An aspartate at the end of a helix anchors this site on a RelE/ParE family toxin from a *Veillonella* type II toxin-antitoxin system. We follow an antibody Fv as it is edited against that surface. Nothing is measured in a lab: both the structures and the outcomes are computed.

The target: MEDTAYRIIIMAQADQALHHIVLHVKQSFSNETAKSVYQEIKDRILLLADNPYMGMIPRHTVLRNKNYRMLIINKNIILYRVFDDEKEVRIYNIFSQRQDYLQLLQGL

The starting antibody: VH: QVQLQQPGAELVKPGASVRLSCKASGYTFTSYAIYWVRQRPGQGLQSIGGIVPGNDYTNFNERFKTKATLTVDKSSSIAYLQLNSLTSEDSAVYYCTRLSFDETRRRFAYWGQGTLVTVSA VL: DIQMTQTTSSLSASLGDRVTISCRASQDISNYLNWYQQKPDGTVKLLIYYASKLQSGVSSRFSGSGSGTDYSLTIKNLEQEDIATYFCQQTRSRKKTFGGGTKLEIK

Predicted structure:
Amino acid sequence: MEDTAYRIIIMAQADQALHHIVLHVKQSFSNETAKSVYQEIKDRILLLADNPYMGMIPRHTVLRNKNYRMLIINKNIILYRVFDDEKEVRIYNIFSQRQDYLQLLQGL
Amino acid sequence: QVQLQQPGAELVKPGASVRLSCKASGYTFTSYAIYWVRQRPGQGLQSIGGIVPGNDYTNFNERFKTKATLTVDKSSSIAYLQLNSLTSEDSAVYYCTRLSFDETRRRFAYWGQGTLVTVSA
Amino acid sequence: DIQMTQTTSSLSASLGDRVTISCRASQDISNYLNWYQQKPDGTVKLLIYYASKLQSGVSSRFSGSGSGTDYSLTIKNLEQEDIATYFCQQTRSRKKTFGGGTKLEIK
Repeated sequence: MEDTAYRIIIMAQADQALHHIVLHVKQSFSNETAKSVYQEIKDRILLLADNPYMGMIPRHTVLRNKNYRMLIINKNIILYRVFDDEKEVRIYNIFSQRQDYLQLLQGL
Repeated sequence: QVQLQQPGAELVKPGASVRLSCKASGYTFTSYAIYWVRQRPGQGLQSIGGIVPGNDYTNFNERFKTKATLTVDKSSSIAYLQLNSLTSEDSAVYYCTRLSFDETRRRFAYWGQGTLVTVSA
Repeated sequence: DIQMTQTTSSLSASLGDRVTISCRASQDISNYLNWYQQKPDGTVKLLIYYASKLQSGVSSRFSGSGSGTDYSLTIKNLEQEDIATYFCQQTRSRKKTFGGGTKLEIK
């Protein structure tokens, strides 16, 4: 069904990254702040179910040729792909620091 | 304390355009989509489409794609629905509502009071 | 498009009654079904989401049930303030289609 909302699949590496982000915020600030950060990231990712193409197309050629998209939530970079036939959005990674994303680009 | 405030009524002439406002407060405006819903006299609710204020991305139901334009003013937390080339068939109440989540469960938990648009010669 | 049908367009009941409002989807919507109340003044309020989950701040006199294509809203101990039109909505698809509504009147 072409109008079906997309299913959001958080891949293992992205799930681990989200957990680490939340743990870091909890340790550096508070449980309350960590819950707020988690909720904001989750809610923004869930918008992709209705808006799979709202993320930016990366400038880096390898990522672009592999149909990656990026969603930026404050300082967090969400790397994802859209699978139209499966009606799925797959979240591959979450970078909490711009340096980690830039390091990924250098290794491509 | 989430609130969506809409003006009560607009009287417009056929052929004109109108821009309806929805002032949001009590939450992070850029984190939630705003949807617009039309209700013509004596009829049910009909979804028009939504906008993600953080990046202005829009999602329209096909029949409204040329009739309506969705925009936001992030600095004032206002969402706008512009209706073009108005006819009497556009006379309706127009609601704004915010998309909300419980995990993956989507719902419209917060609604504006609606703006009555009357298109009259 | 997923069509939502509320075959009963209006219904009358007495104060204190239990009423049930039905909603049918044209295909399986996997419990992605919400219920809304629209008061005569036009005010819209979410009652039930995900077929059976009660929205925060809504009276437990309201309950939802069903699965697949067939869903119901039940209102027990009917009160004067329950005079309204009730709409179902599917959110399985991005279009988020509403039913035609069921108007509830008190005899």

Numbering is sequential along each chain; antibody residues carry VH or VL, and the rest are the toxin's. That aspartate, Asp50, forms salt bridges with VH Arg106 and VL Lys96. VH Phe101 covers Leu46 and Leu47, CDR-H2 meets the loop around Met54, and CDR-L3 follows the toxin's N-terminus. Each mutant is compared with the incumbent, the best design so far.

The first mutant combines VH Asp56Ala, Asp102Glu and Thr104Tyr, and predicted binding is much stronger. VH Thr104 only grazes Leu46, whereas tyrosine rests against it, and VL Lys95 trades packing for a backbone hydrogen bond with Asp3. The other edited positions make no steady contact. An aromatic ring covering leucine is a plausible benefit, though not isolated here. All three edits carry forward.

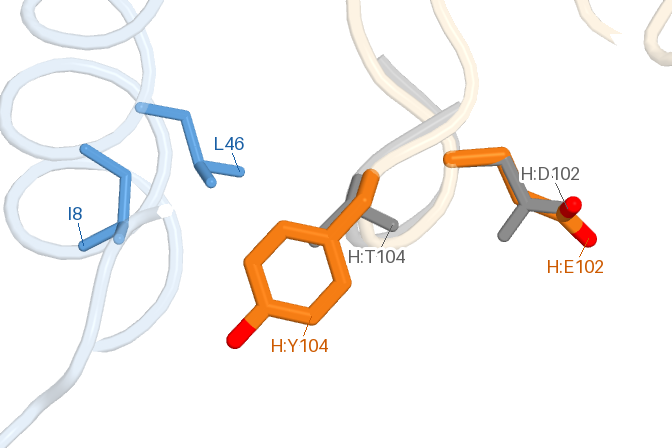
VH Thr104Tyr and Asp102Glu with Ile8 and Leu46; old side chains are gray, new ones orange and toxin residues blue. In every panel, a dashed line is a polar contact in that particular model; the text follows the consensus of the predictions, so the two can differ.

VH Ser31Glu, Tyr57Phe and Arg106Met with VL Arg92Met are strongly disfavored by the calculation. No reliable pose emerges, so only the old contacts offer clues. Methionine cannot replace the VH Arg106 salt bridge, and glutamate puts an acid where VH Ser31 hydrogen-bonds to Glu40.

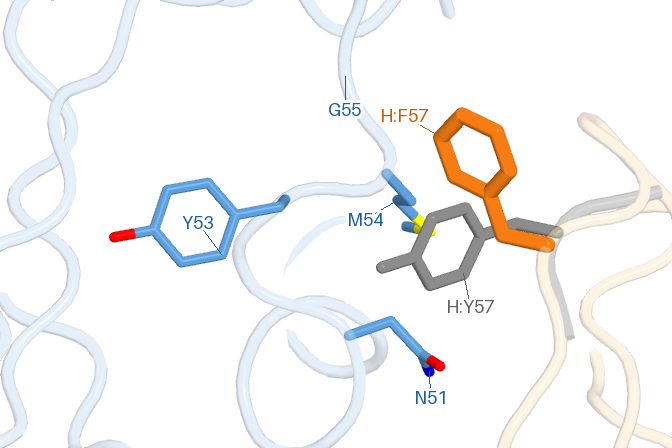
VH Tyr57Phe, overlaid on the earlier pose, with Asn51, Tyr53 and Met54.

For VH Ala33Gly and Tyr35Asn with VL Arg92Tyr and Arg94Phe, the predicted effect is strongly negative, and the docking is uncertain. In the incumbent, VL Arg94 holds Asp3 through both backbone and charge. Phenylalanine cannot supply the charge, but any of the edits could be responsible.

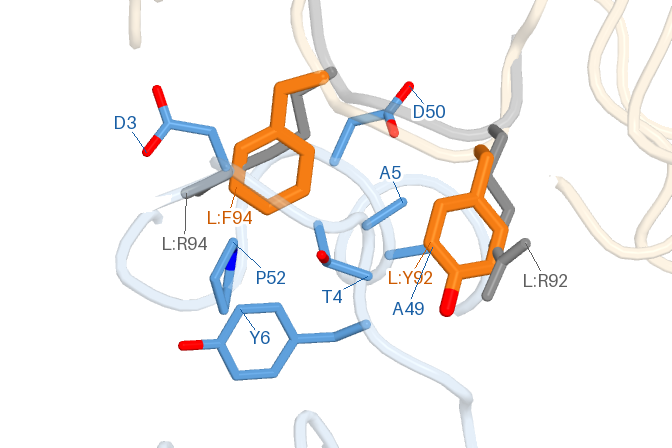
VL Arg94Phe and Arg92Tyr with Asp3, Ala5 and Asp50.

VH Ser31Thr and Glu103Pro plus VL Gln27Arg and Arg94Lys are expected to reduce affinity sharply. The antibody cannot be placed with confidence, although VL position 94 stays positive. VH Glu103 only brushes Leu46, but proline there might distort CDR-H3.

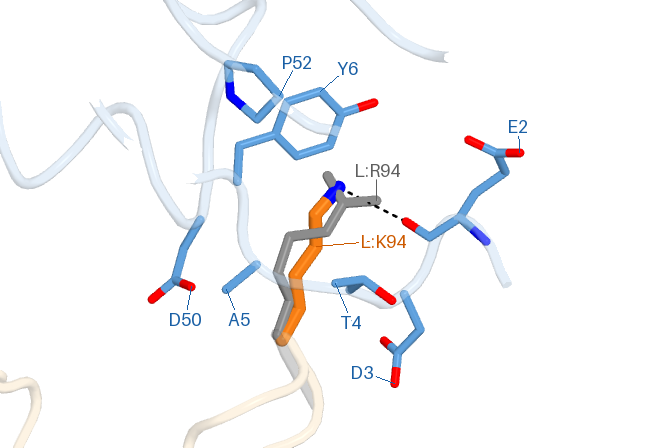
VL Arg94Lys with Asp3, Ala5 and Asp50.

Pairing VH Val52Trp with VL Ser93His is predicted to destabilize the complex greatly, leaving no dependable pose. The original side chains are small and sit against Met54 and Asp3, respectively, so the larger rings may not fit.

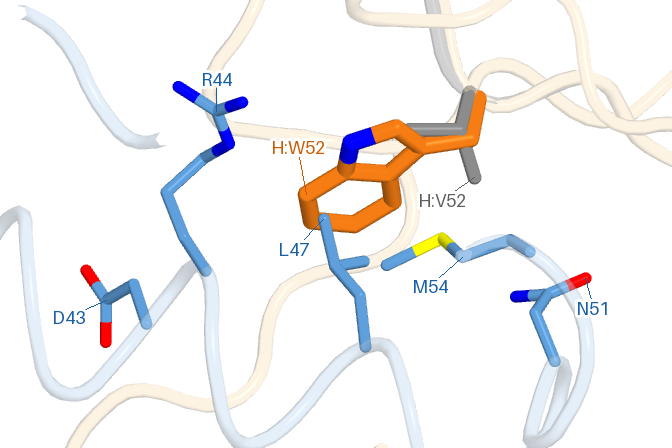
VH Val52Trp, overlaid on the earlier pose, with Leu47, Asn51 and Met54.

With VH Arg106Asn and VL Arg94His, predicted binding is much weaker and the arrangement unresolved. The arginines pair with Asp50 and Asp3, respectively, and largely neutral replacements probably suit this acidic patch less well.

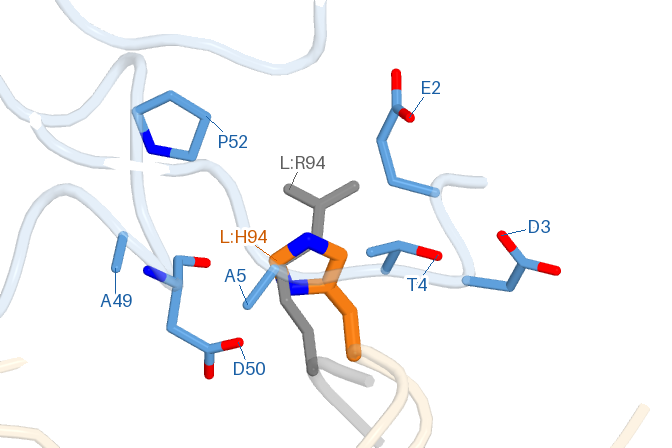
VL Arg94His with Asp3, Ala5 and Asp50.

VH Pro53Ile and Asn55Glu are strongly favored by the calculation. VH Asn55 hydrogen-bonds to the Met54 backbone; the longer glutamate instead forms a salt bridge with Arg44 and lies against Met54 and Leu71. VH Val52 also gains contact with Asn51. VH position 53 has no steady contact before or after, though removing proline may let the loop adjust. Both edits join the incumbent.

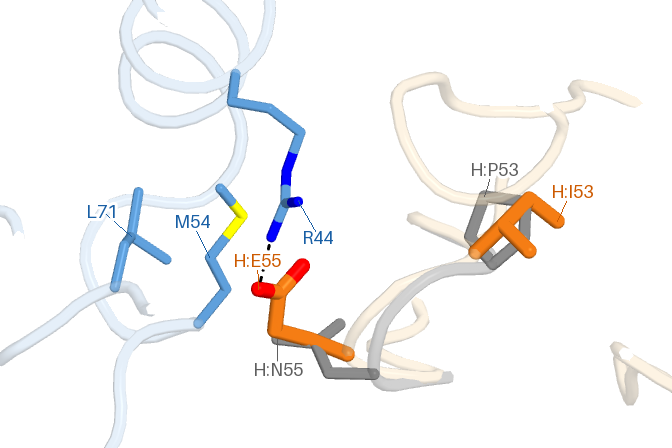
VH Asn55Glu and Pro53Ile with Arg44, Met54 and Leu71.

A mutant carrying VH Ser31Asn and Tyr32His with VL Gln27Tyr and Lys96Asn leaves predicted binding about the same. Hydrogen bonds to Glu40 and Asp43 disappear, as does the VL Lys96 salt bridge, and VL Asp1 nears the like-charged Asp3. In possible compensation, VH Tyr35 hydrogen-bonds to Asp50, while VL Tyr27 and Ile2 meet Met1. The incumbent stays.

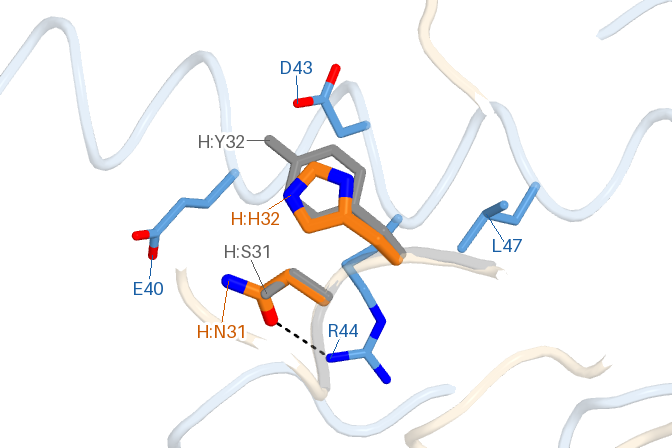
VH Ser31Asn and Tyr32His with Glu40, Asp43, Arg44 and Leu47.

The predicted effect of VH Tyr32Glu and Asn59Ile is strongly negative, with no trustworthy structure. Glutamate may repel Asp43, the tyrosine's hydrogen-bond partner, and an isoleucine side chain cannot reproduce the asparagine's hydrogen bond to Asn51.

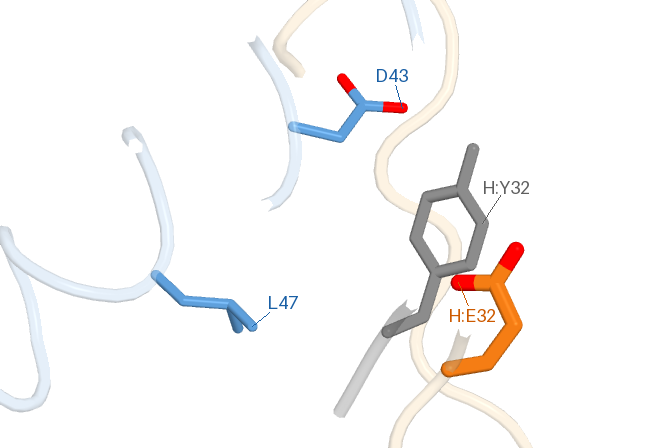
VH Tyr32Glu with Asp43 and Leu47.

Combining VH Glu55Leu and Tyr57Leu with VL Arg94Phe is expected to reduce affinity greatly. The new contacts are uncertain, but the edits remove charges paired with Arg44 and Asp3, along with the ring lying across Asn51, Tyr53 and Met54.

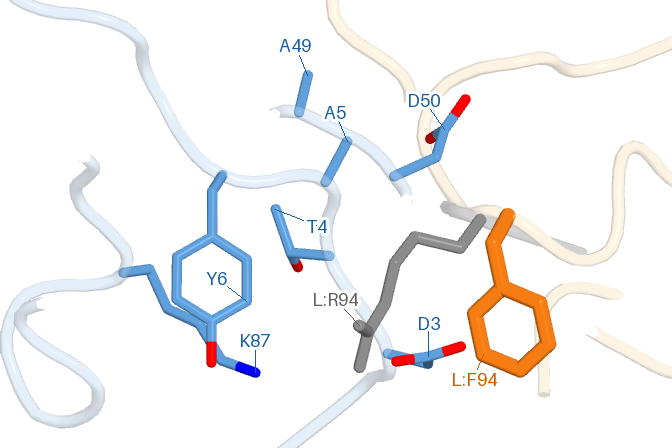
VL Arg94Phe, overlaid on the earlier pose, with Asp3, Asp50 and Lys87.

VH Leu99Phe and VL Arg94Ser make predicted binding much weaker. Serine still touches Asp50 but gives up Asp3 and Ala5, while phenylalanine only skims Asp50. The pose shifts, separating VH Glu55 from Leu71 and breaking the VH Asn59 bond to Asn51. Extra bulk at VH position 99 may drive that movement.

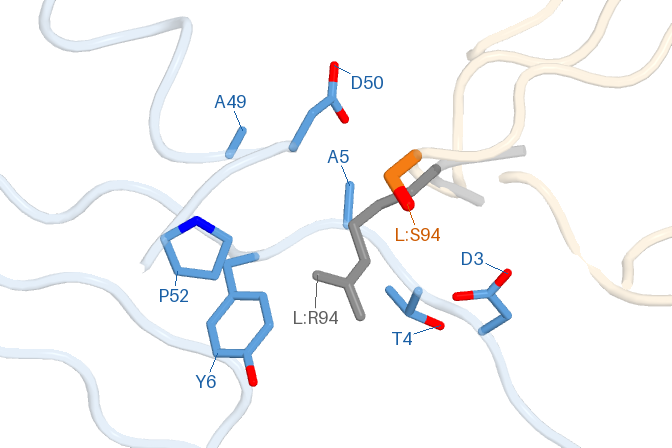
VL Arg94Ser with Asp3, Ala5 and Asp50.

Together, VL Arg94Gly and Lys96Val are heavily disfavored by the calculation, which settles on no clear pose. Neither replacement can keep the salt bridges to Asp3 and Asp50, and glycine may also loosen CDR-L3.

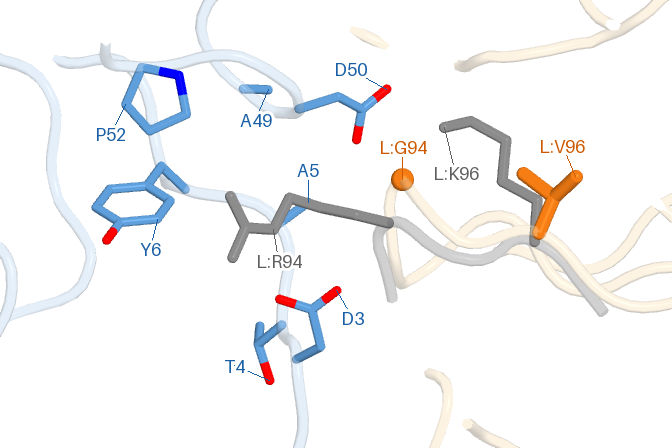
VL Arg94Gly and Lys96Val, overlaid on the earlier pose, with Asp3, Ala5 and Asp50.

VH Tyr57Phe, Asn59Tyr and Arg106Gly with VL Arg92Asp are predicted to destabilize the complex severely. Without a reliable structure, likely causes include losing the VH Arg106 bridge to Asp50, crowding Asn51 and adding an acid near the toxin's acidic N-terminal segment.

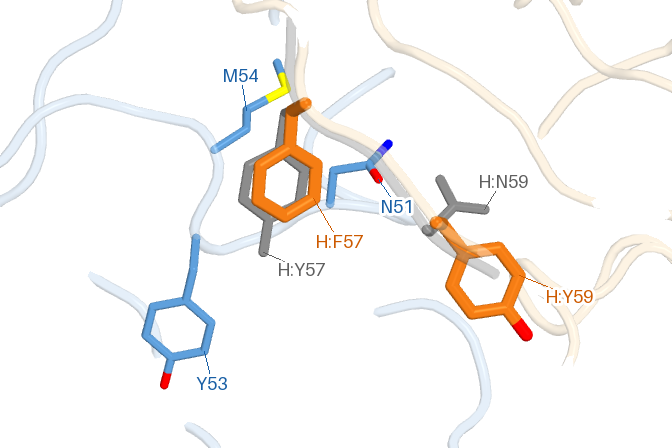
VH Tyr57Phe and Asn59Tyr with Asn51, Tyr53 and Met54.

For VH Tyr32Trp, Val52Lys and Tyr57Arg plus VL Gln27Leu, predicted binding is far weaker and the placement doubtful. VH Val52 and Tyr57 normally nestle against Asn51 and Met54. Long, positive side chains probably make poor substitutes on that uncharged surface.

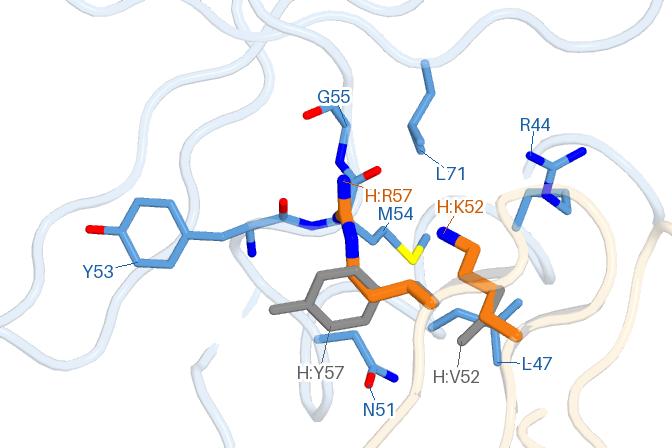
VH Val52Lys and Tyr57Arg, overlaid on the earlier pose, with Asn51, Tyr53 and Met54.

VH Glu55Asp and Leu99Ile are expected to reduce affinity. Aspartate keeps the Arg44 salt bridge but, being one carbon shorter, loses Met54 and Leu71; isoleucine makes the same faint contacts as leucine. Elsewhere, VH Thr28 gains Glu40, but VH Ser31 leaves Arg44 and VH Arg106 loses its Asp50 bridge. This suggests that reach matters as well as charge at VH position 55.

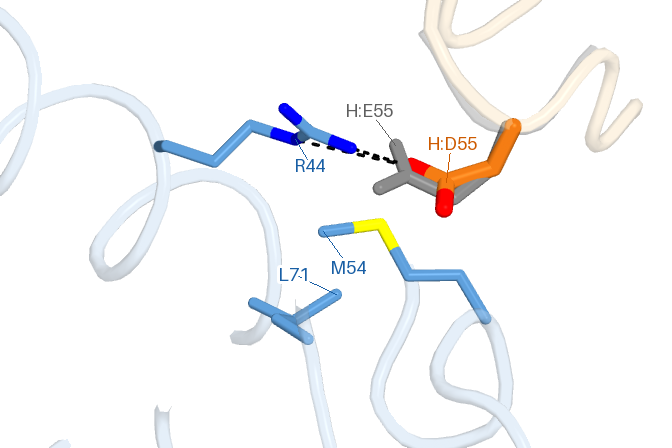
VH Glu55Asp with Arg44, Met54 and Leu71.

VH Gly54Ala, Ser100Asp and Phe108Trp with VL Arg94Ala are expected to enhance affinity, and all four enter the incumbent. The contacts do not readily explain why. VH Ala54 just grazes Arg44, and the other VH edits make no steady contact. VL Ala94 keeps Asp50 but loses Asp3 and Ala5, while VH Tyr32 leaves Asp43 and VH Ser31 leaves Arg44. Removing the arginine may relieve repulsion from Lys87, but the disfavored replacements remove its charge too.

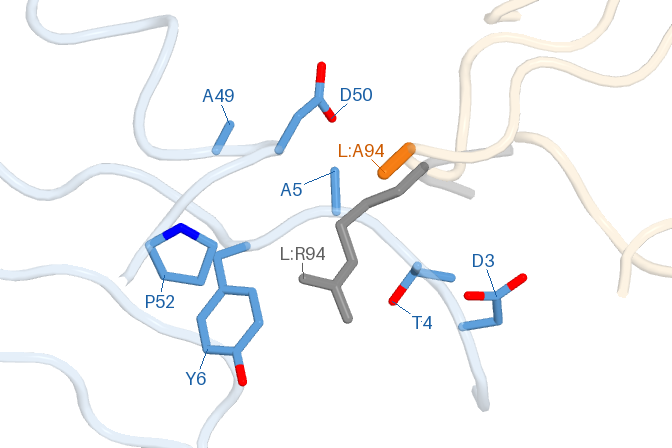
VL Arg94Ala with Asp3, Ala5 and Asp50.

With VH Asn59Thr and Glu103Leu alongside VL Lys95Arg and Lys96Glu, the predicted effect is strongly negative, and no convincing pose remains. Reversing the charge of VL Lys96 probably turns attraction to Asp50 into repulsion, and threonine may fall short of Asn51.

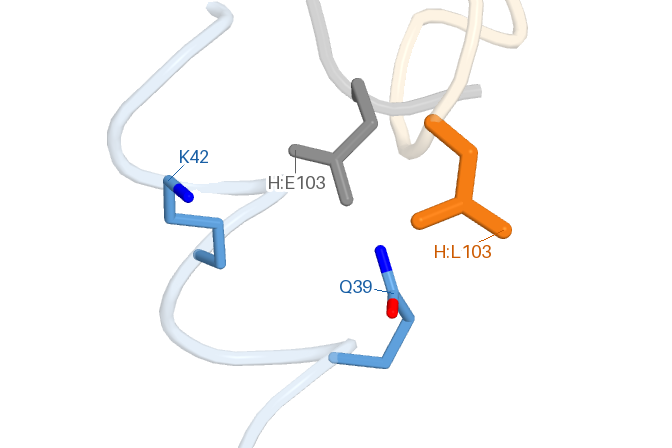
VH Glu103Leu, overlaid on the earlier pose, with Gln39 and Lys42.

The best design overall carries VH Pro53Ile, Gly54Ala, Asn55Glu, Asp56Ala, Ser100Asp, Asp102Glu, Thr104Tyr and Phe108Trp, plus VL Arg94Ala. Its interface is modelled with confidence, and predicted binding is much stronger than at the start.

Its sequence: VH: QVQLQQPGAELVKPGASVRLSCKASGYTFTSYAIYWVRQRPGQGLQSIGGIVIAEAYTNFNERFKTKATLTVDKSSSIAYLQLNSLTSEDSAVYYCTRLDFEEYRRRWAYWGQGTLVTVSA VL: DIQMTQTTSSLSASLGDRVTISCRASQDISNYLNWYQQKPDGTVKLLIYYASKLQSGVSSRFSGSGSGTDYSLTIKNLEQEDIATYFCQQTRSAKKTFGGGTKLEIK

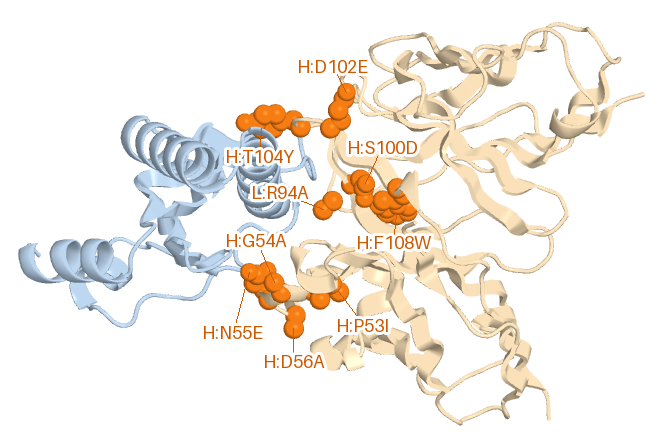
The final complex, with the toxin pale blue, the antibody pale orange and the changed side chains as orange spheres.

The predictions favor a binder that meets Asp50 with positive charge, from VH Arg106 and VL Lys96. Every mutant replacing that arginine fares much worse, while the lysine is dispensable in one combination. They also favor aromatic rings at VH 101 and 104 over the Leu46 and Leu47 patch, and a glutamate at VH 55 that pairs with Arg44 while reaching Met54 and Leu71. Around Asn51 and Met54, the preferred set is a compact VH Val52, an aromatic VH Tyr57 and a hydrogen-bonding VH Asn59. At the edges, VH Ser31 bonds to Glu40 and the VL Arg92 backbone to Ala5, while alanine can suffice at VL 94.

The predictions argue against acids facing Glu40, Asp43 or Asp50, bulky or charged residues at VH 52, and a shorter side chain at VH 55. Because every mutant combines edits, each of these preferences remains an inference.